A binder for this site has to cover a long run of greasy side chains, spread over several helices, while also accommodating the charged and hydrogen-bonding groups scattered among them. The surface belongs to UPF0122 protein LCK_01291 from Lactobacillaceae, and the design facing it is a 67-residue minibinder that uses two helices for the job.

The target sequence: MNFEEKNRINGLFGFYGELLTTKQQDYLRYYFEDDYSIVEIAEAELVSRQAVSDNIKRGIDQLVKYEHVLHLQRNFEARSAIEKQVQAYIDLHYRDDETLKQLVSQLLAHEIED

The starting binder: MTDKEEEQLVQKEDVKFRDGMYSTLDMFEKGLLTKKQLVQSLKDVFTNFHTNMKKVLKAAKEDDERN

Predicted complex (target, then binder):
């Protein structure tokens, strides 16, 4: 798997990973985030290499299926562009108000959550 | 819920997010919001988007588990 393909799958995992089974999440995290080989995962989990490979493939297929329906990765850039426009307006017109600029920046970076 | 219905719900939430952000900015630009009201309105737009998108994703997961 090349670098670009790995980055694409990792991005999808960021949006949809919680929708996968616990086992799928664990194996995808080992494989894509922790850079473990299929052999290393199989040894750690005490299962066959084929079981690991099949689980990873099913997890990837499920991530791709969610993105085909929901398009969260595709739409992320459009949402980010809107957020940048709001920040740019505040930065330009309220340059001397550091508190306001910081509050808006923190909110748009998603540091304020529920 | 069908795949088409899920896609439409996501698209609806994206439109609400965009419209909420731009409406908030427009009202602030016109002097209709204080700085504190601006920050709260932006937070509300973000919170509503995040909360509603979690519901859509949960529904999509439940549909997959049945199928």
């Amino acid at each position: 798997m090349n670098f670009e393909e790995k980055n694409r799958i990792n991005g999808l995992f960021g949006f949809y990973g919680e929708l996968l089974t616990t086992k799928q999440q664990d194996y995808l995290r080992y494989y894509f985030e922790d850079d473990y080989s299929i052999v290393e995962i199989a040894e750690a989990e005490l299962v066959s290499r084929q079981a690991v490979s099949d689980n990873i493939k099913r997890g990837i297929d499920q991530l791709v299926k969610y993105e085909h329906v929901l398009h969260l990765q595709r739409n992320f850039e459009a949402r980010s562009a809107i957020e940048k426009q709001v920040q740019a307006y505040i930065d330009l017109h309220y340059r001397d108000d550091e508190t306001l600029k910081q509050l808006v920046s923190q909110l748009l970076a998603h540091e304020i959550e529920d | 819920m069908t795949d088409k219905e899920e896609e439409q719900l996501v698209q609806k939430e994206d439109v609400k997010f965009r419209d909420g952000m731009y409406s908030t900015l427009d009202m602030f630009e016109k002097g209709l919001l204080t700085k504190k009201q601006l920050v709260q309105s932006l937070k509300d737009v973000f919170t509503n988007f995040h909360t509603n998108m979690k519901k859509v994703l949960k529904a999509a997961k439940e549909d997959d588990e049945r199928n």

All structures and effects here come from a structure prediction model, not from measurement, and real binding may differ. Every change is made in the binder, and each mutant is compared with the parent sequence, meaning the best design up to that point.

Q: What happens with histidine in place of Tyr22 and arginine in place of Leu25?

A: The pair is predicted to weaken binding greatly. In the parent's first helix, Tyr22 rests against target Ile82 and hydrogen-bonds to target Gln85, while Leu25 covers target Val86 and Tyr89. The mutant cannot be placed reliably, so its contacts are unknown. Putting a charge on that nonpolar patch is a plausible cost, though either change could be responsible.

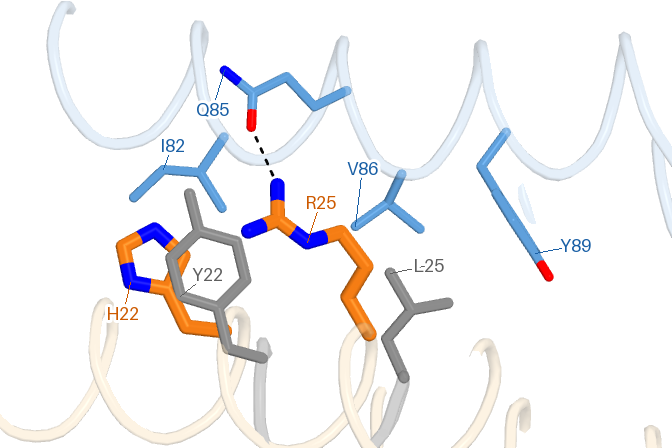
Histidine in place of Tyr22 and arginine in place of Leu25, with old side chains gray, new ones orange, and target Ile82, Gln85, Val86 and Tyr89 blue. Dashes in these pictures mark polar contacts in a single prediction; the discussion ignores those that don't recur across predictions.

Q: How about valine in place of Leu38, with threonine in place of Ala60?

A: These second-helix changes are predicted to weaken binding. Leu38 grazes target Ile90 and Leu100, and the shorter valine reaches only the former. Threonine presses closer to target Tyr66 than alanine does, but binder Asp64 loses its salt bridge to target Lys65. The effects of the two changes cannot be separated.

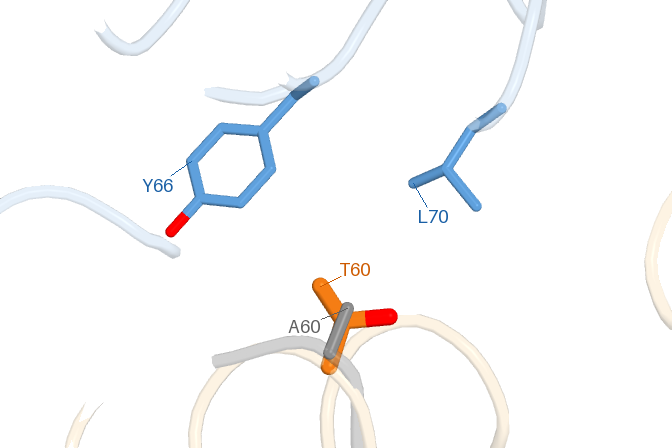
Threonine in place of Ala60, beside target Tyr66 and Leu70.

Q: What does phenylalanine in place of Val39 do?

A: It is predicted to weaken binding. Valine, in the second helix, touches target Leu103, and the ring adds target Leu100, Val104 and Leu107. On the binder's other helix, however, Asp14, Phe28 and Glu29 all give up contacts. The extra bulk may buy local packing at the expense of the overall fit.

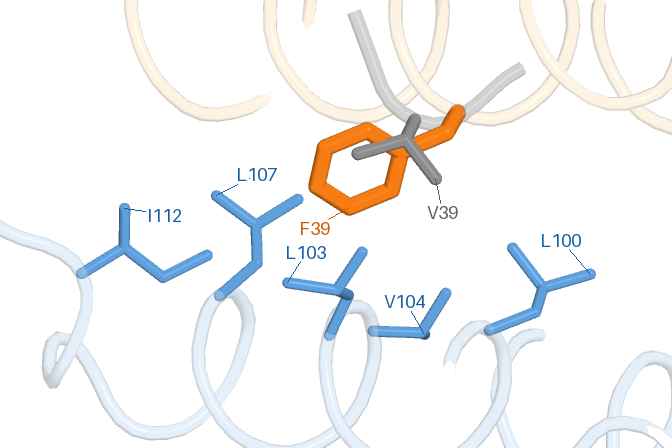
Phenylalanine in place of Val39, with target Leu100, Leu103, Val104 and Leu107.

Q: And isoleucine in place of Val10, together with leucine in place of Asp64?

A: Predicted binding weakens sharply. The positions lie at opposite ends of the chain, where Val10 meets target Leu70, and Asp64 hydrogen-bonds to target Gln62 and Tyr66 and pairs with target Lys65. No trustworthy arrangement emerges for the mutant. Leucine cannot supply those polar interactions, which makes it the likelier culprit, but the isoleucine may contribute.

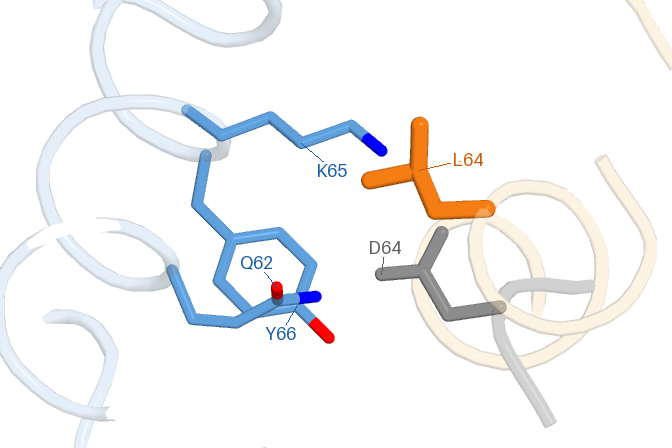
Leucine in place of Asp64, near target Gln62, Lys65 and Tyr66.

Q: What comes of leucine in place of Glu7 and glutamate in place of Leu42?

A: Together they are predicted to weaken binding. Binder position 7 lies against target His71 either way. Leu42, in the second helix, sits among target Val86, Val104 and Leu107, of which glutamate keeps only the last. Stripping water from a carboxylate in such oily surroundings is costly, and may account for the pair's result.

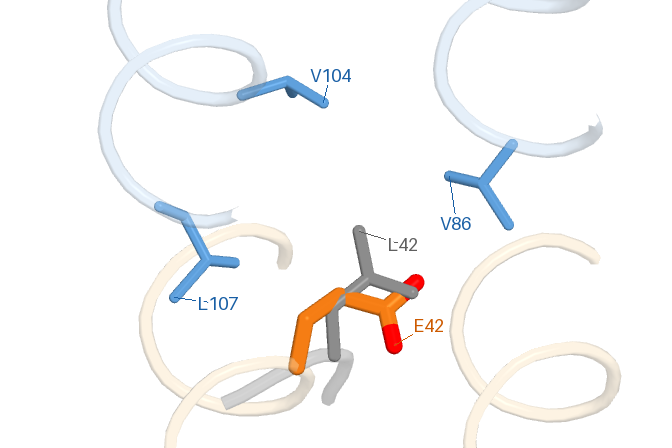
Glutamate in place of Leu42, with target Val86, Val104 and Leu107.

Q: What about tyrosine in place of Leu42?

A: Predicted binding is essentially unchanged, and leucine stays. The ring holds on to target Val86 and Leu107 but not Val104. Elsewhere, binder Glu29 gains hydrogen bonds while other first-helix contacts slip. Tyrosine is uncharged and largely nonpolar, which may be why this spot accepts it.

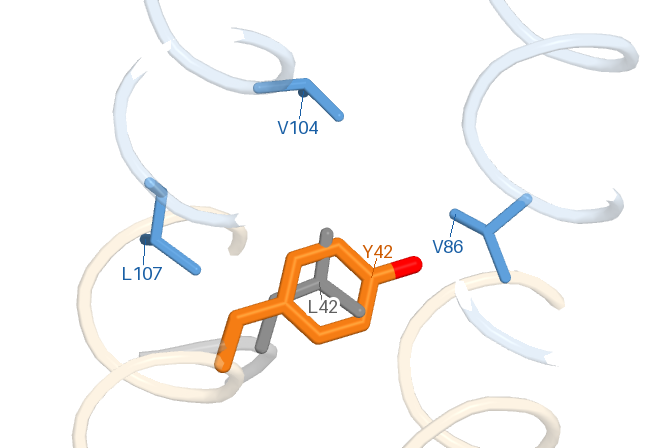
Tyrosine in place of Leu42, with target Val86, Val104 and Leu107.

Q: How does the binder fare with tryptophan in place of Phe17?

A: This change is predicted to strengthen binding, and it joins the parent sequence. From the middle of the first helix, phenylalanine lies against target Arg79 and Glu83. The broader indole keeps both and extends to target Ile82. Covering that nonpolar side chain seems to outweigh the contacts lost by binder Glu7, Met21 and Lys43.

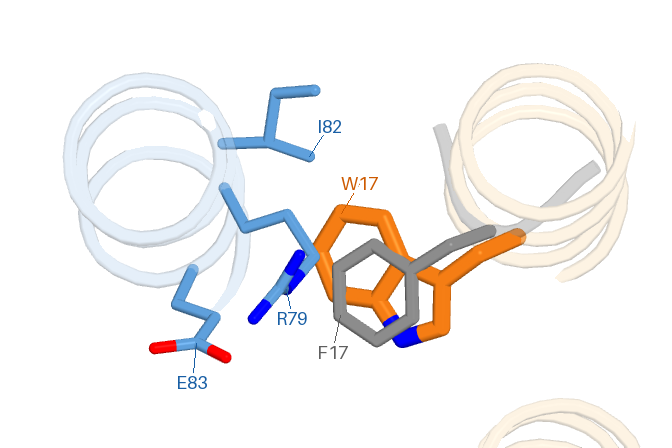
Tryptophan in place of Phe17, alongside target Arg79, Ile82 and Glu83.

Q: What is the effect of asparagine in place of Glu29?

A: The model expects about the same binding, so the change is not kept. Glu29, late in the first helix, leans on target Tyr89. Asparagine does too, adding hydrogen bonds to target Tyr89 and Tyr94, but binder Phe28 leaves target Tyr89 and Ile90 for Leu100. The gains and losses may cancel.

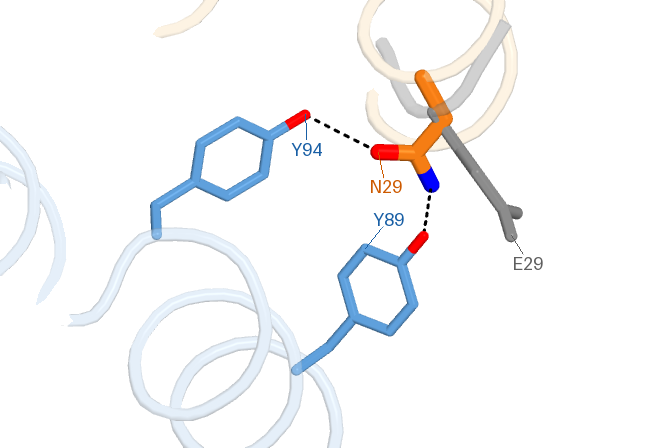
Asparagine in place of Glu29, next to target Tyr89 and Tyr94.

Q: What happens with arginine in place of His50?

A: Modelled binding holds level, and the parent stands. His50, in the second helix, hydrogen-bonds to target Glu111 and touches target Asp114, whereas arginine only brushes that glutamate. A positive charge looks attractive beside the target's acidic tail, but no salt bridge appears.

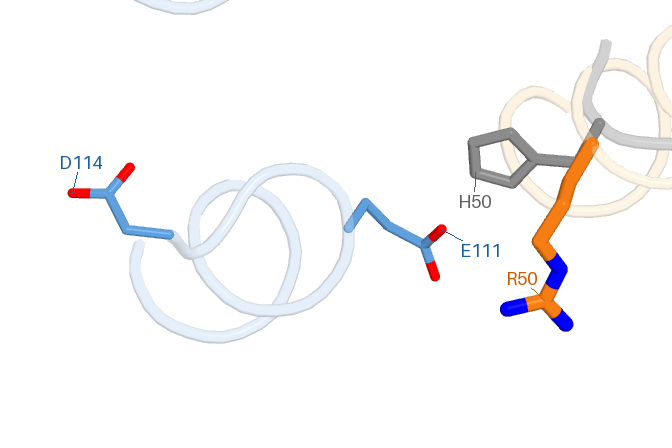
Arginine in place of His50, near target Glu111 and Asp114.

Q: And tryptophan in place of His50?

A: This is predicted neither to strengthen nor to weaken binding, so histidine remains. Tryptophan trades the histidine's contacts for one with target Glu113. Since such different side chains fare alike, this position probably contributes little, perhaps because the end of the target chain is exposed to water.

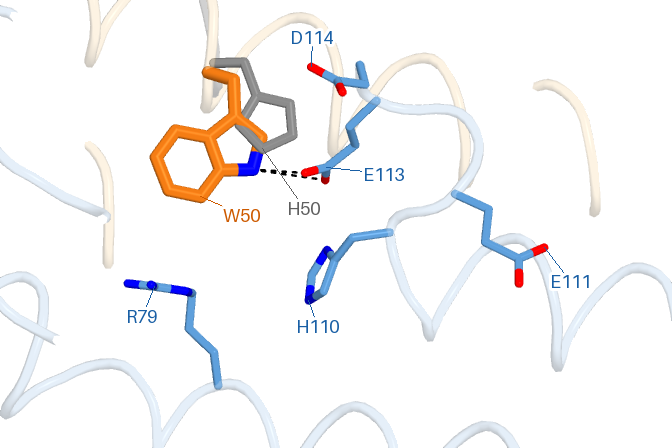
Tryptophan in place of His50, with target residues including Glu111, Glu113 and Asp114.

Q: What does tyrosine in place of Phe28 do?

A: The added hydroxyl is predicted to weaken binding. Phe28, late in the first helix, nestles among target Tyr89, Ile90 and Tyr94, and tyrosine retains only the last. Binder Leu25 also loses target Tyr89. The polar tip probably fits this cluster poorly, and new hydrogen bonds from binder Glu29 apparently do not compensate.

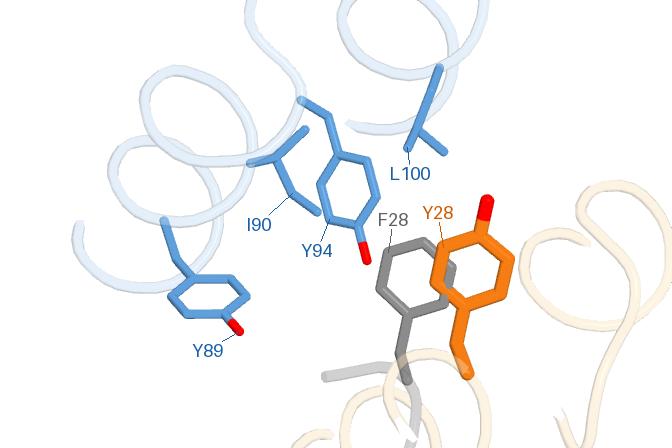
Tyrosine in place of Phe28, with target Tyr89, Ile90, Tyr94 and Leu100.

Q: How about threonine in place of Asp64?

A: Predicted binding hardly moves, and aspartate is retained. Near the end of the second helix, threonine preserves the contact and hydrogen bond with target Tyr66 while dropping the bond to target Gln62. A small polar group seems sufficient here, even without a negative charge.

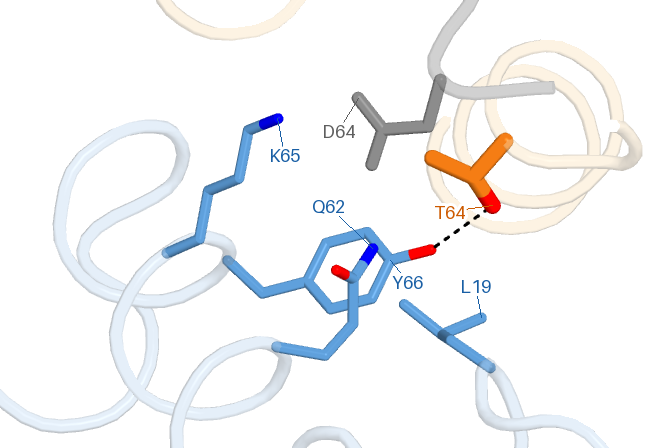
Threonine in place of Asp64, with target Leu19, Gln62, Lys65 and Tyr66.

Q: What follows from isoleucine in place of Lys61?

A: Binding is predicted to weaken. Both side chains touch target Leu19, so the local contact does not explain the result. Elsewhere, binder Asp64 stops resting against target Tyr66, and binder Phe28 loses target Tyr89. Isoleucine branches close to the backbone and may subtly alter how the second helix sits.

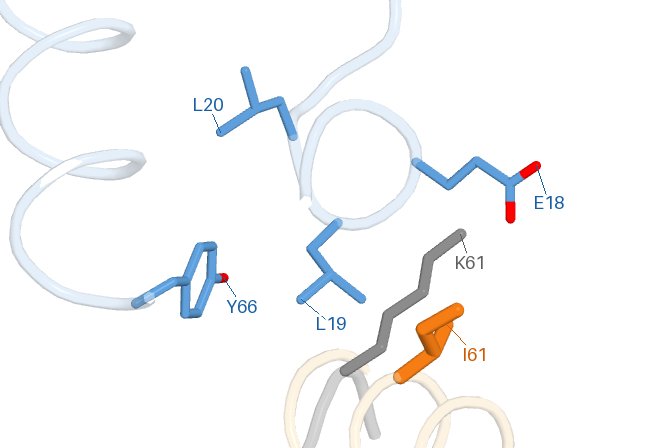
Isoleucine in place of Lys61, near target Glu18, Leu19, Leu20 and Tyr66.

Q: What about arginine in place of Lys43?

A: The swap leaves predicted binding much as it was and is not adopted. Lysine skims target Leu107 from the second helix, and arginine settles against it more fully. Both are long and positively charged, and the closer approach appears to be worth little.

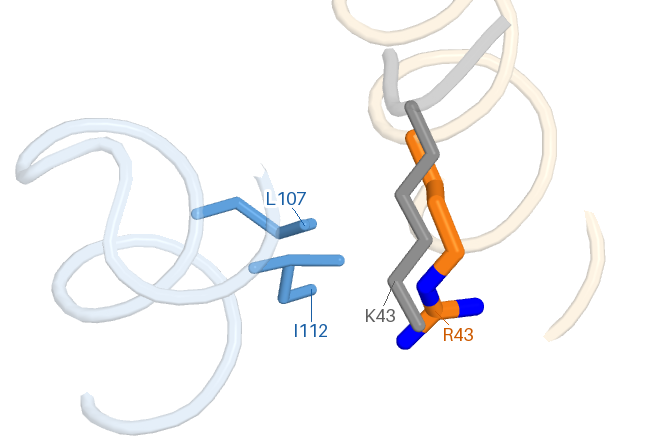
Arginine in place of Lys43, beside target Leu107 and Ile112.

Q: What happens with lysine in place of Glu6 and glutamate in place of Asp14?

A: The pair is predicted to strengthen binding, and both first-helix changes enter the parent sequence. Binder position 6 only grazes target Val69 and Leu70, before and after. Glu14 gives up aspartate's hydrogen bond to target Asn75 but still touches it, and now lies along target Arg79 while keeping that salt bridge. Its longer reach is a tempting explanation, although the charge reversal at position 6 could also matter.

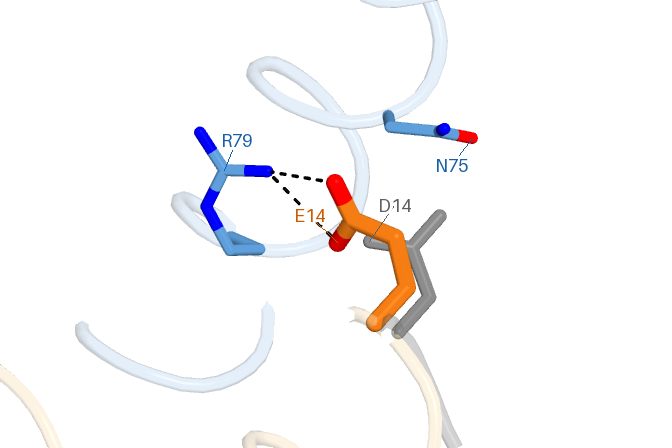
Glutamate in place of Asp14, with target Asn75 and Arg79.

Q: What does isoleucine in place of Ala60 do?

A: Predicted binding strengthens, and the change is carried forward. In the parent, alanine has no consistent contact with the target. Isoleucine reaches from the second helix to target Leu70, presumably burying nonpolar surface that a methyl group is too short to cover. The earlier threonine, smaller and more polar than isoleucine, would be less suited to that job.

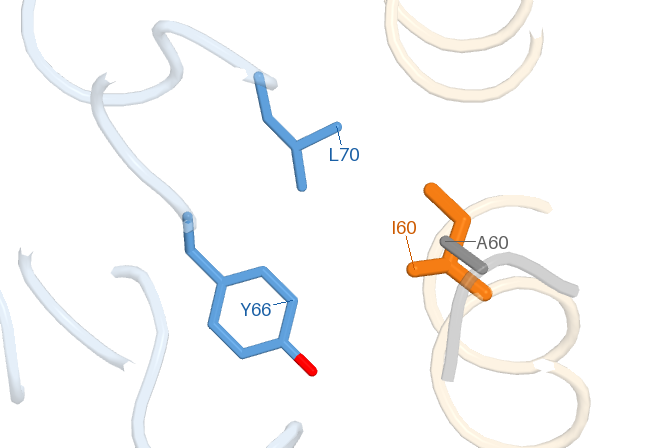
Isoleucine in place of Ala60, beside target Tyr66 and Leu70.

Q: How about isoleucine in place of Arg18, with leucine in place of Ile60?

A: No real shift in binding is predicted, and neither change is kept. Binder position 18 still meets target Ile82, suggesting that arginine serves there through its hydrocarbon stem. Leucine likewise maintains the contact with target Leu70, so size and greasiness may count for more than exact shape.

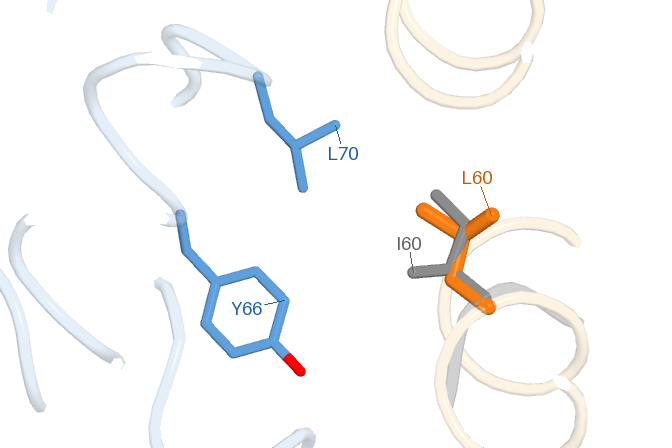
Leucine in place of Ile60, beside target Tyr66 and Leu70.

Q: What comes of methionine in place of Leu42 and glutamine in place of Phe49?

A: This mutant is expected to bind about as well as the parent, which stays. Methionine keeps leucine's contact with target Val104 and adds target Leu107, while glutamine largely lets go of target Arg79, where the phenyl ring rested. The changes may offset each other, or both may be nearly neutral.

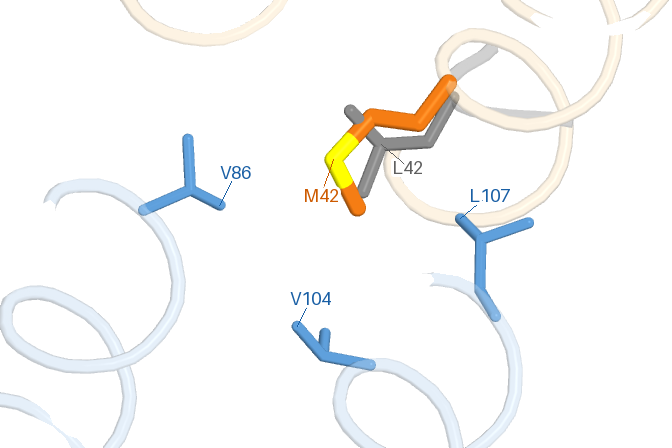
Methionine in place of Leu42, with target Val86, Val104 and Leu107.

The best design overall has lysine in place of Glu6, glutamate in place of Asp14, tryptophan in place of Phe17 and isoleucine in place of Ala60. Together these are predicted to strengthen binding greatly over the start, and the interface is modelled with confidence.

Its sequence: MTDKEKEQLVQKEEVKWRDGMYSTLDMFEKGLLTKKQLVQSLKDVFTNFHTNMKKVLKAIKEDDERN

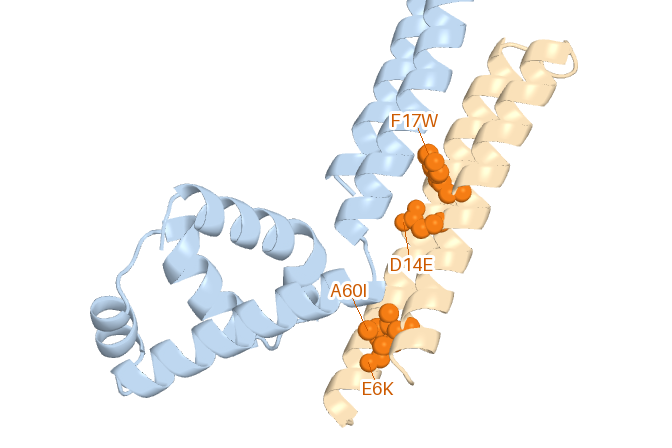
The whole final complex, with the target pale blue, the binder pale orange and the side chains that differ from the start as orange spheres.

For this target, the predictions favor a broad aromatic at binder position 17, spanning target Arg79, Ile82 and Glu83, and a sizeable aliphatic side chain at position 60 to reach target Leu70. They also favor glutamate at binder position 14, paired with target Arg79, though its benefit is seen only alongside lysine at position 6.

Elsewhere on the binder, they favor keeping phenylalanine at 28, compact valine at 39, lysine at 61 and an uncharged, mostly nonpolar residue at 42. Tyr22, Leu25 and a small hydrogen-bonding residue at 64 also look worth preserving, while positions 18, 29, 43 and 50 allow some freedom.

The clearest things to avoid are a hydroxyl on the ring at 28, a bulky aromatic at 39 and isoleucine at 61. Paired changes also cast suspicion on charge at 25 or 42 and on a purely greasy residue at 64. An added contact does not by itself strengthen predicted binding, so each one has to be weighed against what shifts along the rest of the two helices.